User: The target is a bacterial AraC-type helix-turn-helix protein: MSASSFHKHFRAVTSLSPLQFQKQLRLIEARRLMLAAGNTASSAAFAVGYESVPQFTREYRRMFGLPPARDMEAAKEKVRAAA

The starting binder is a nanobody: QVQLVESGGGLVQAGGSLRLSCAASGSSISSYNIGWYRQAPGKQRDFLAVINLLGDTYYADSVKGRFTISRDNAKNTAYLQMNSLKVEDTAVYYCAAYIFGDNGRDYWGQGTQVTVSS

Predicted complex (target, then binder):
Amino acid sequence: MSASSFHKHFRAVTSLSPLQFQKQLRLIEARRLMLAAGNTASSAAFAVGYESVPQFTREYRRMFGLPPARDMEAAKEKVRAAA
Amino acid sequence: QVQLVESGGGLVQAGGSLRLSCAASGSSISSYNIGWYRQAPGKQRDFLAVINLLGDTYYADSVKGRFTISRDNAKNTAYLQMNSLKVEDTAVYYCAAYIFGDNGRDYWGQGTQVTVSS
Repeated sequence: MSASSFHKHFRAVTSLSPLQFQKQLRLIEARRLMLAAGNTASSAAFAVGYESVPQFTREYRRMFGLPPARDMEAAKEKVRAAA
Repeated sequence: QVQLVESGGGLVQAGGSLRLSCAASGSSISSYNIGWYRQAPGKQRDFLAVINLLGDTYYADSVKGRFTISRDNAKNTAYLQMNSLKVEDTAVYYCAAYIFGDNGRDYWGQGTQVTVSS
């Protein structure tokens, strides 16, 4: 699927503005930083351009289903269960 | 915009089971993260479980192993299977739908009462 086709399809489903689409990409990068680089939620939020950790937390939850702290704890439990 | 209606609550003895339903209309539940929450009188609304857009599930520690969230996209309905119920599970149970970019809104059902008697 091309980037243009994905963008059009995603907007039709979610009605994202260009700014909100950019924020989605920032949230994906923030999650990568927390999972791979060990960033805290606040350091990841600021690294990707958020000015408010509470706003980052709310938008993160809406993107991934649960807040950053719960998401990182769930990831750690999956690693322990697989060991 | 999605509308949610919970059902399946009621009175049950400790150790019993209930299955709650969250029927959606107006939009497909497959477009949303679907969460279950509860609120006991005088307490804040507590997170219980979520099934995300990819179908991954996550649970609060207090309900792990006892509660199971699922969804049936063909019926446009999510479920919370509650086993080994305790008196402390007594609360109003709510389902919620949310996704990034929906004007910062969560959509909530009206709630369904669950009462666990000893």

Where do they meet?

Model: The structures and outcomes here are all computed predictions, not measurements. Numbering runs sequentially along each chain, without an antibody scheme.

The site centres on target Arg61 through Leu66, where a helix runs into a loop. Binder Asn33, Tyr37, Val50 and Tyr98 gather there, and binder Asp106 forms salt bridges with target Arg61 and Arg62. On one side, binder Phe100 reaches the target helix carrying Gln24 and Leu27. On the other, binder Phe47, Tyr58 and Lys64 meet the target helix carrying Arg70, Ala74 and Glu77.

User: With F100R, would the binder hold the target more firmly?

Model: No, far less firmly, by prediction. Binder Phe100, in CDR3, nestles among target residues including Leu16, Lys23, Leu27, Arg62 and Met63. With arginine, no reliable binding arrangement emerges. A positive charge probably suits neither the hydrophobic side chains nor the basic ones there.

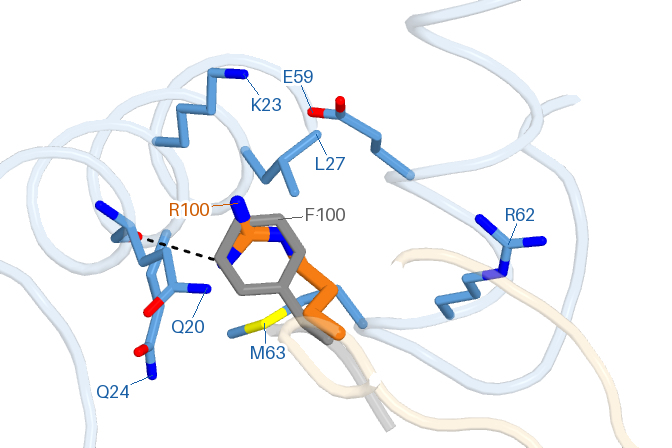
F100R near target Lys23, Leu27, Arg62 and Met63, with the old side chain gray, the new one orange and target residues blue. Only one of the repeated predictions is pictured each time, with dashes for its possible hydrogen bonds; some don't hold up in repeat predictions, and the text doesn't count them.

User: What happens to binding with V50T?

Model: It is predicted to get much weaker. Binder Val50, in CDR2, rests against target Gly65, whereas the threonine design cannot be placed with confidence. Threonine is similar in shape but trades a methyl for a hydroxyl, which may be costly to bury without a partner.

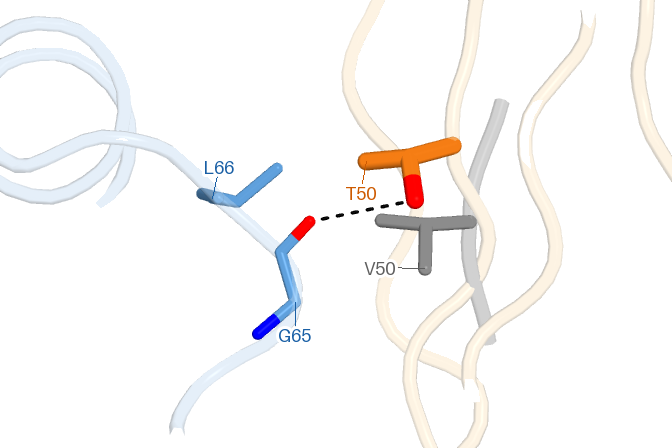
V50T beside target Gly65 and Leu66.

User: Is G104L a gain-of-affinity mutation?

Model: No, predicted affinity falls sharply. Binder Gly104, in CDR3, hydrogen-bonds through its backbone to target Arg62. Leucine leaves the complex uncertain, perhaps because a bulky hydrophobic group sits poorly in these charged surroundings.

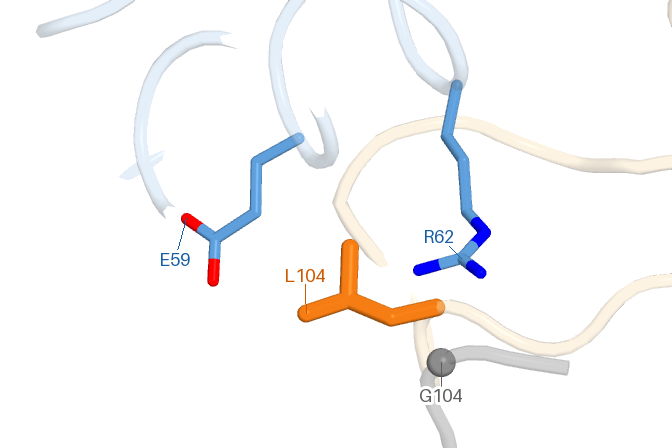
G104L overlaid on the earlier design's pose, near target Glu59 and Arg62.

User: Would R105P give a firmer hold?

Model: No, the expected hold is far weaker. Binder Arg105 only grazes target Arg62, so lost contacts hardly explain why the mutant finds no convincing fit. Proline restricts the backbone and removes its amide hydrogen, which could distort CDR3 next to binder Asp106.

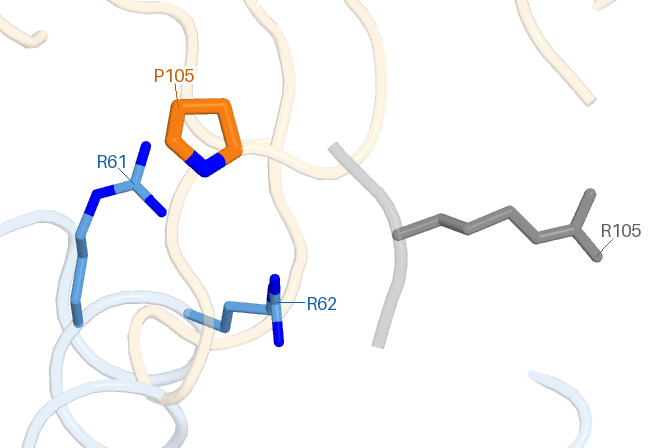
R105P overlaid on the earlier design's pose, near target Arg61 and Arg62.

User: What happens if we go with N52M?

Model: Modelled binding gets much weaker. Binder Asn52, in CDR2, makes only marginal contact with target Phe64, yet methionine yields no dependable complex. The contacts leave this unexplained, though the position may prefer a polar group.

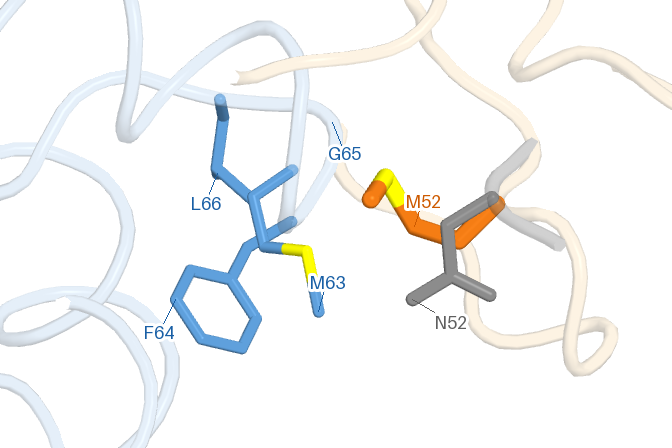
N52M overlaid on the earlier design's pose, near target Met63 through Leu66.

User: Does N33H raise affinity?

Model: Yes, predicted affinity improves. Binder Asn33, in CDR1, hydrogen-bonds to the backbone of target Arg62 and touches Gly65. Histidine keeps both contacts, adds a hydrogen bond to the backbone of target Met63 and lies against Phe64. Its polar ring seems well suited to the exposed backbone at this helix end.

Nearby, binder Val50 shifts from target Gly65 to Leu66, which binder Phe47 now also touches, and binder Tyr58 gains a hydrogen bond to target Lys78. This design becomes the current lead.

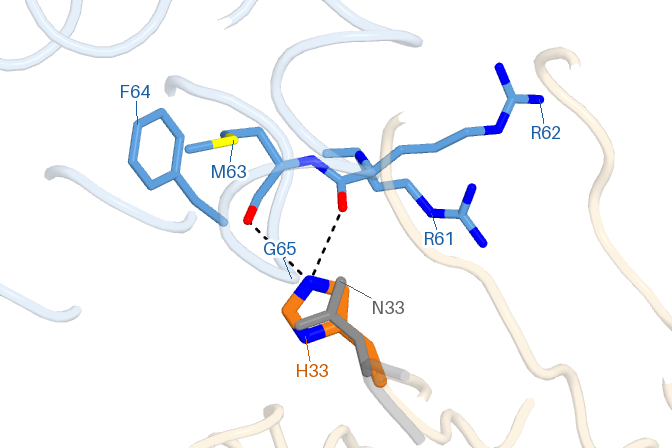
N33H beside target Arg61 through Gly65.

User: Would adding R105D make that lead hold more firmly?

Model: No, about as firmly as before in the prediction. Either side chain merely brushes target Arg62. Since reversing the charge matters so little, the earlier proline result more likely reflects backbone shape. The lead keeps Arg105.

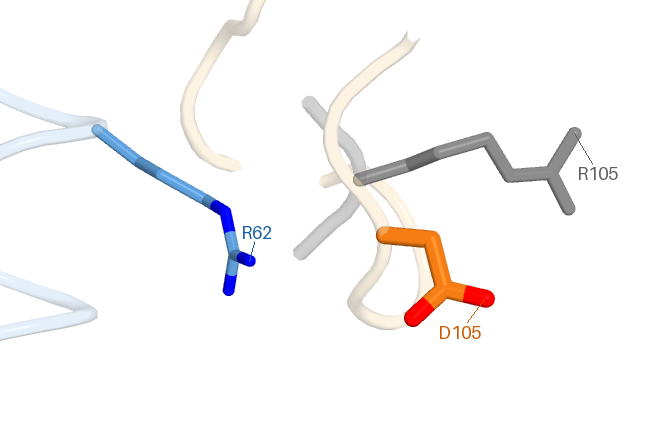
R105D beside target Arg62.

User: What does Y58R do to binding?

Model: Computed binding weakens greatly. Binder Tyr58, in CDR2, lies across target Leu66, Ala74 and Lys78, hydrogen-bonding to the last. The arginine design has no trustworthy placement, plausibly because it loses the aromatic face and brings a positive charge near that lysine.

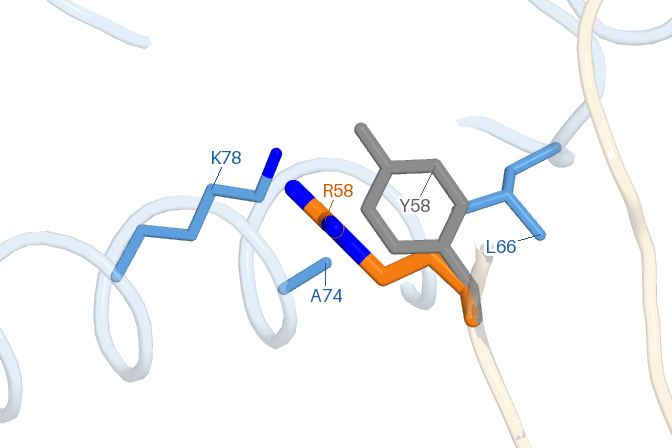
Y58R overlaid on the earlier design's pose, near target Leu66, Ala74 and Lys78.

User: Is Y98R a gain-of-affinity mutation?

Model: No, it cuts predicted affinity severely. Binder Tyr98, in CDR3, leans on target Arg61, Arg62 and Gly65 and hydrogen-bonds to the glycine's backbone. With arginine, the binding geometry is unresolved. Repulsion from the two target arginines is a likely contributor.

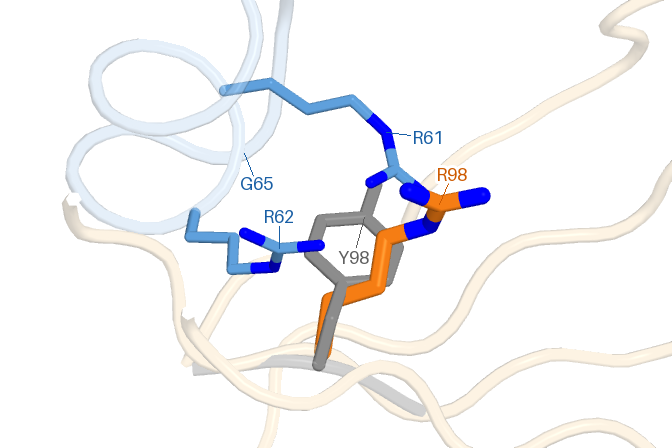
Y98R overlaid on the earlier design's pose, near target Arg61, Arg62 and Gly65.

User: Would the binder grip more firmly with G104Y?

Model: No, the modelled grip is far weaker. The lead has a backbone hydrogen bond from its Gly104 to target Arg62, while the tyrosine design settles into no credible complex. Like leucine, tyrosine may be too bulky and hydrophobic for this spot.

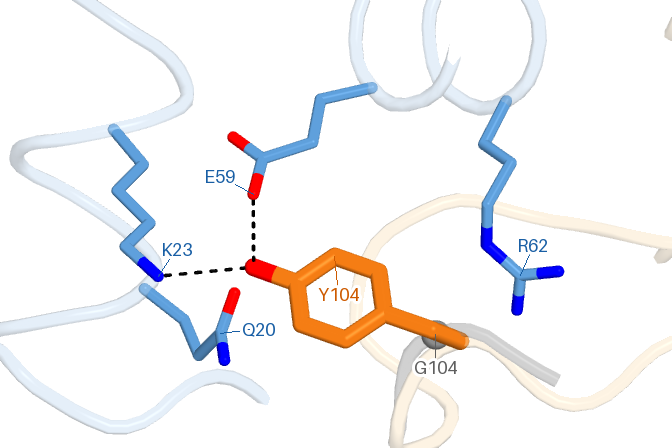
G104Y near target Gln20, Lys23, Glu59 and Arg62.

User: What happens to binding with N52R?

Model: It is predicted to improve. Where binder Asn52 scarcely reaches target Phe64, arginine hydrogen-bonds to that residue's backbone, rests on target Gly65 and forms a salt bridge with target Asp71. These gains apparently outweigh the nearby positive charge of target Arg31. Methionine, tried before His33 was present, offers length without such polar bonds.

Binder Tyr58 also gains contact with target Arg70, Glu73 and Glu77 but loses its hydrogen bond to Lys78, and binder Gly104 loses its bond to target Arg62. The current lead now carries N33H and N52R.

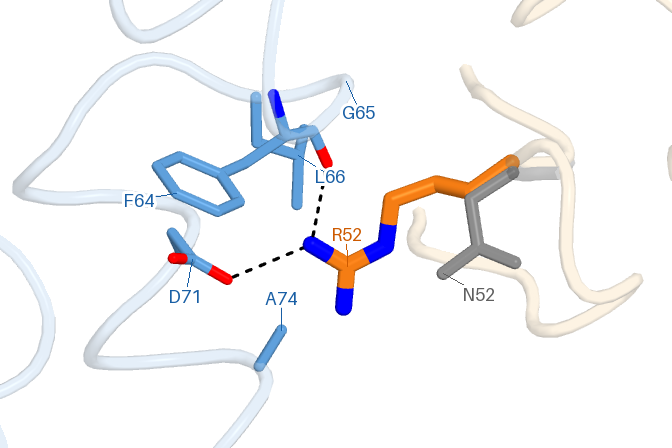
N52R near target Phe64, Gly65 and Asp71.

User: Does I99T increase affinity?

Model: No, computed affinity is essentially unchanged. Isoleucine and threonine both just skim target Arg62, so this CDR3 side chain seems to contribute little directly. Binder Gly104 regains its backbone bond to that arginine without evident benefit, and the lead keeps Ile99.

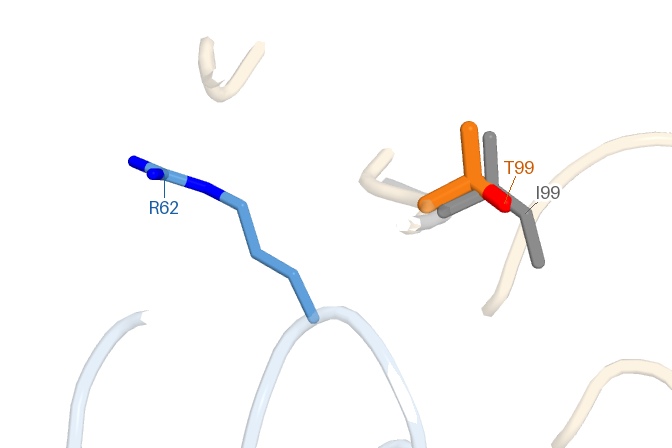
I99T beside target Arg62.

User: Would L54H tighten the hold?

Model: No, the predicted hold stays about the same. Binder Leu54, in CDR2, touches target Ser5 and Lys8, while histidine makes no lasting contact. Either that patch matters little, or the returning bond from binder Gly104 to target Arg62 compensates. The lead keeps Leu54.

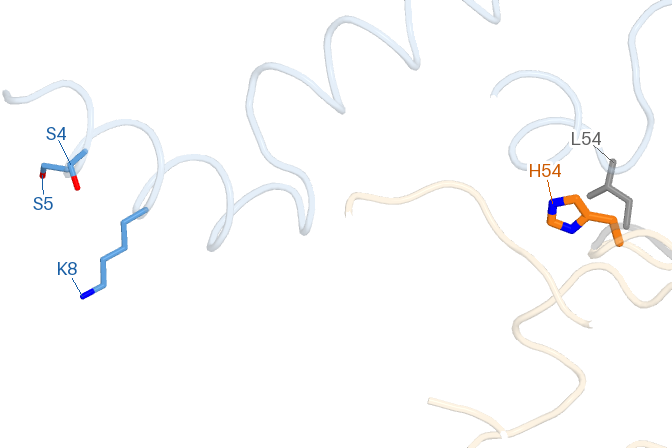
L54H near target Ser4, Ser5 and Lys8.

User: What happens if we go with Y58W?

Model: Very little; expected binding is roughly unchanged. Both rings cover target Leu66, Arg70, Glu73, Ala74 and Glu77, and tryptophan's added hydrogen bond to Glu77 brings no clear advantage. Set against the arginine result, this suggests that a broad aromatic face is what counts. The lead keeps Tyr58.

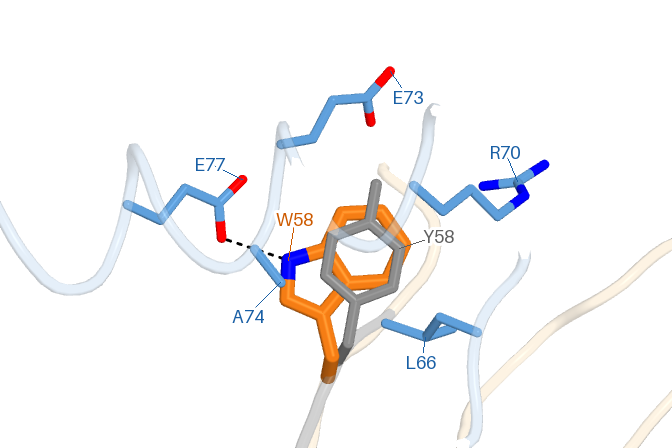
Y58W beside target Leu66, Arg70, Glu73, Ala74 and Glu77.

User: Is Y98R a gain-of-affinity mutation now that the lead carries Arg52?

Model: No, predicted affinity again drops steeply. This time the contacts can be read: binder Arg98 still lies against target Arg61 and Arg62, but puts its charge close to Arg61 and loses tyrosine's packing and hydrogen bond with target Gly65. Binder Tyr37 also loses its hydrogen bond to target Arg61, binder Phe100 leaves target Leu16, and binder Asp61 approaches the like-charged target Glu77. This supports a charge mismatch that unsettles the wider interface.

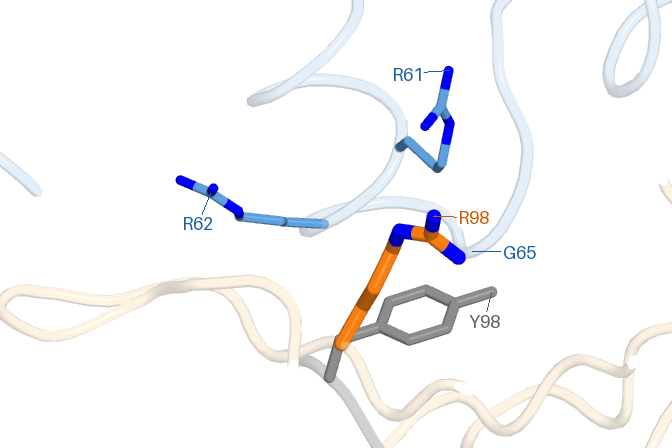
Y98R beside target Arg61, Arg62 and Gly65.

User: With F100L, would the binder hold on more firmly?

Model: No, about equally firmly, as modelled. Leucine gives up target Leu16, Gln20 and Lys23, keeps Gln24, Leu27, Arg62 and Met63, and adds Glu59. Its backbone still hydrogen-bonds to that of target Arg62, and binder Gly104 recovers its own bond to that residue. A smaller hydrophobic side chain seems sufficient, though the lead keeps Phe100.

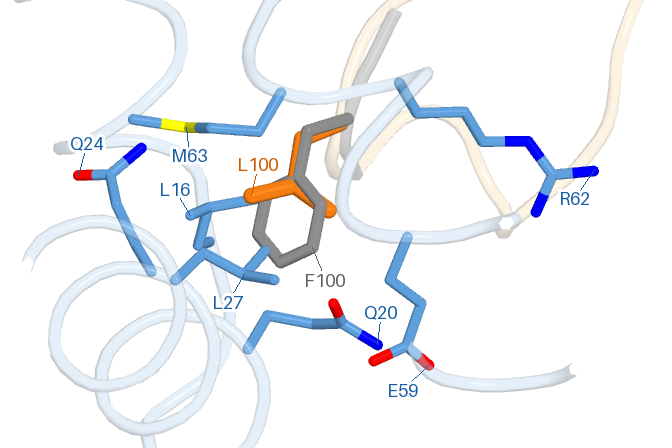
F100L near target Gln24, Leu27, Glu59, Arg62 and Met63.

User: What does G104Q do to binding?

Model: Predicted binding hardly moves. In the current lead, Gly104 has only faint contact with target Arg62. Glutamine lies against that arginine, restores the backbone bond and hydrogen-bonds to target Gln20. Meanwhile, binder Asp56 meets target Lys78, and binder Phe100 loses target Leu16.

Glycine stays, but is evidently not essential. A flexible polar side chain may fit better than leucine or tyrosine, although those were tried on earlier leads, which clouds the comparison.

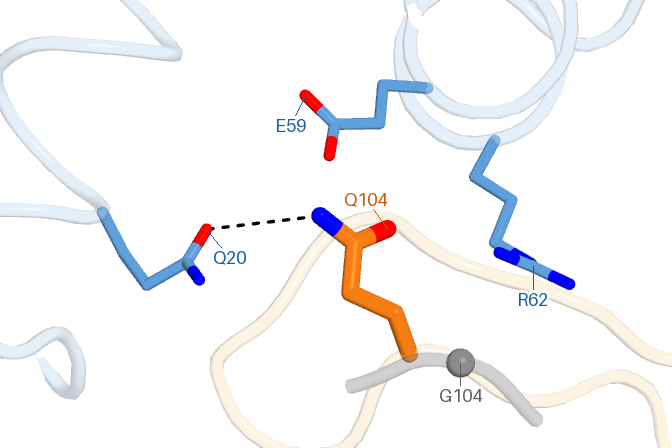
G104Q near target Gln20, Glu59 and Arg62.

User: Which design comes out best overall?

Model: The one carrying N33H and N52R, which is predicted to bind far better than the start and has a confidently modelled interface: QVQLVESGGGLVQAGGSLRLSCAASGSSISSYHIGWYRQAPGKQRDFLAVIRLLGDTYYADSVKGRFTISRDNAKNTAYLQMNSLKVEDTAVYYCAAYIFGDNGRDYWGQGTQVTVSS

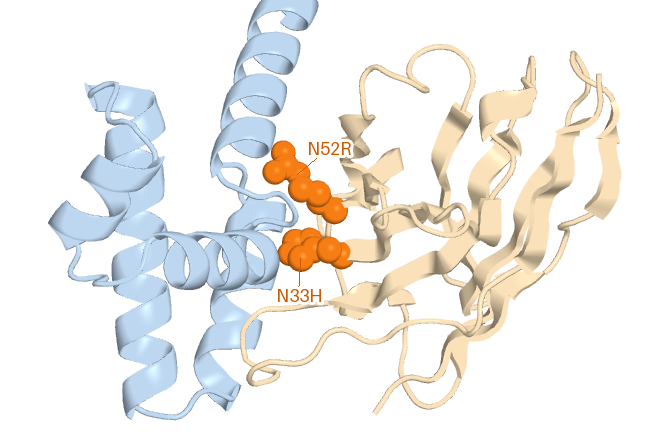
The whole final complex, with the target pale blue, the binder pale orange, and the N33H and N52R side chains as orange spheres.

User: What does this target want from a binder?

Model: The predictions favor side chains that hydrogen-bond to the target backbone from Arg62 to Gly65 while packing against it: binder His33, Arg52 and Tyr98. Complementary charges surround them, with binder Arg52 meeting target Asp71, binder Asp106 meeting target Arg61 and Arg62, and binder Lys64 meeting target Glu77, though no mutation tests Asp106 or Lys64.

For packing, they favor a hydrophobic residue at binder position 100, either phenylalanine or leucine, an aromatic one at 58, and valine over threonine at 50. Binder positions 54, 99 and 105 tolerate some change without gain.

They disfavor arginine at binder positions 58, 98 and 100, where it replaces a ring near basic target residues, as well as methionine at 52, leucine or tyrosine at 104, and proline at 105. Added positive charge appears useful where it finds both an acidic partner and backbone to bond with.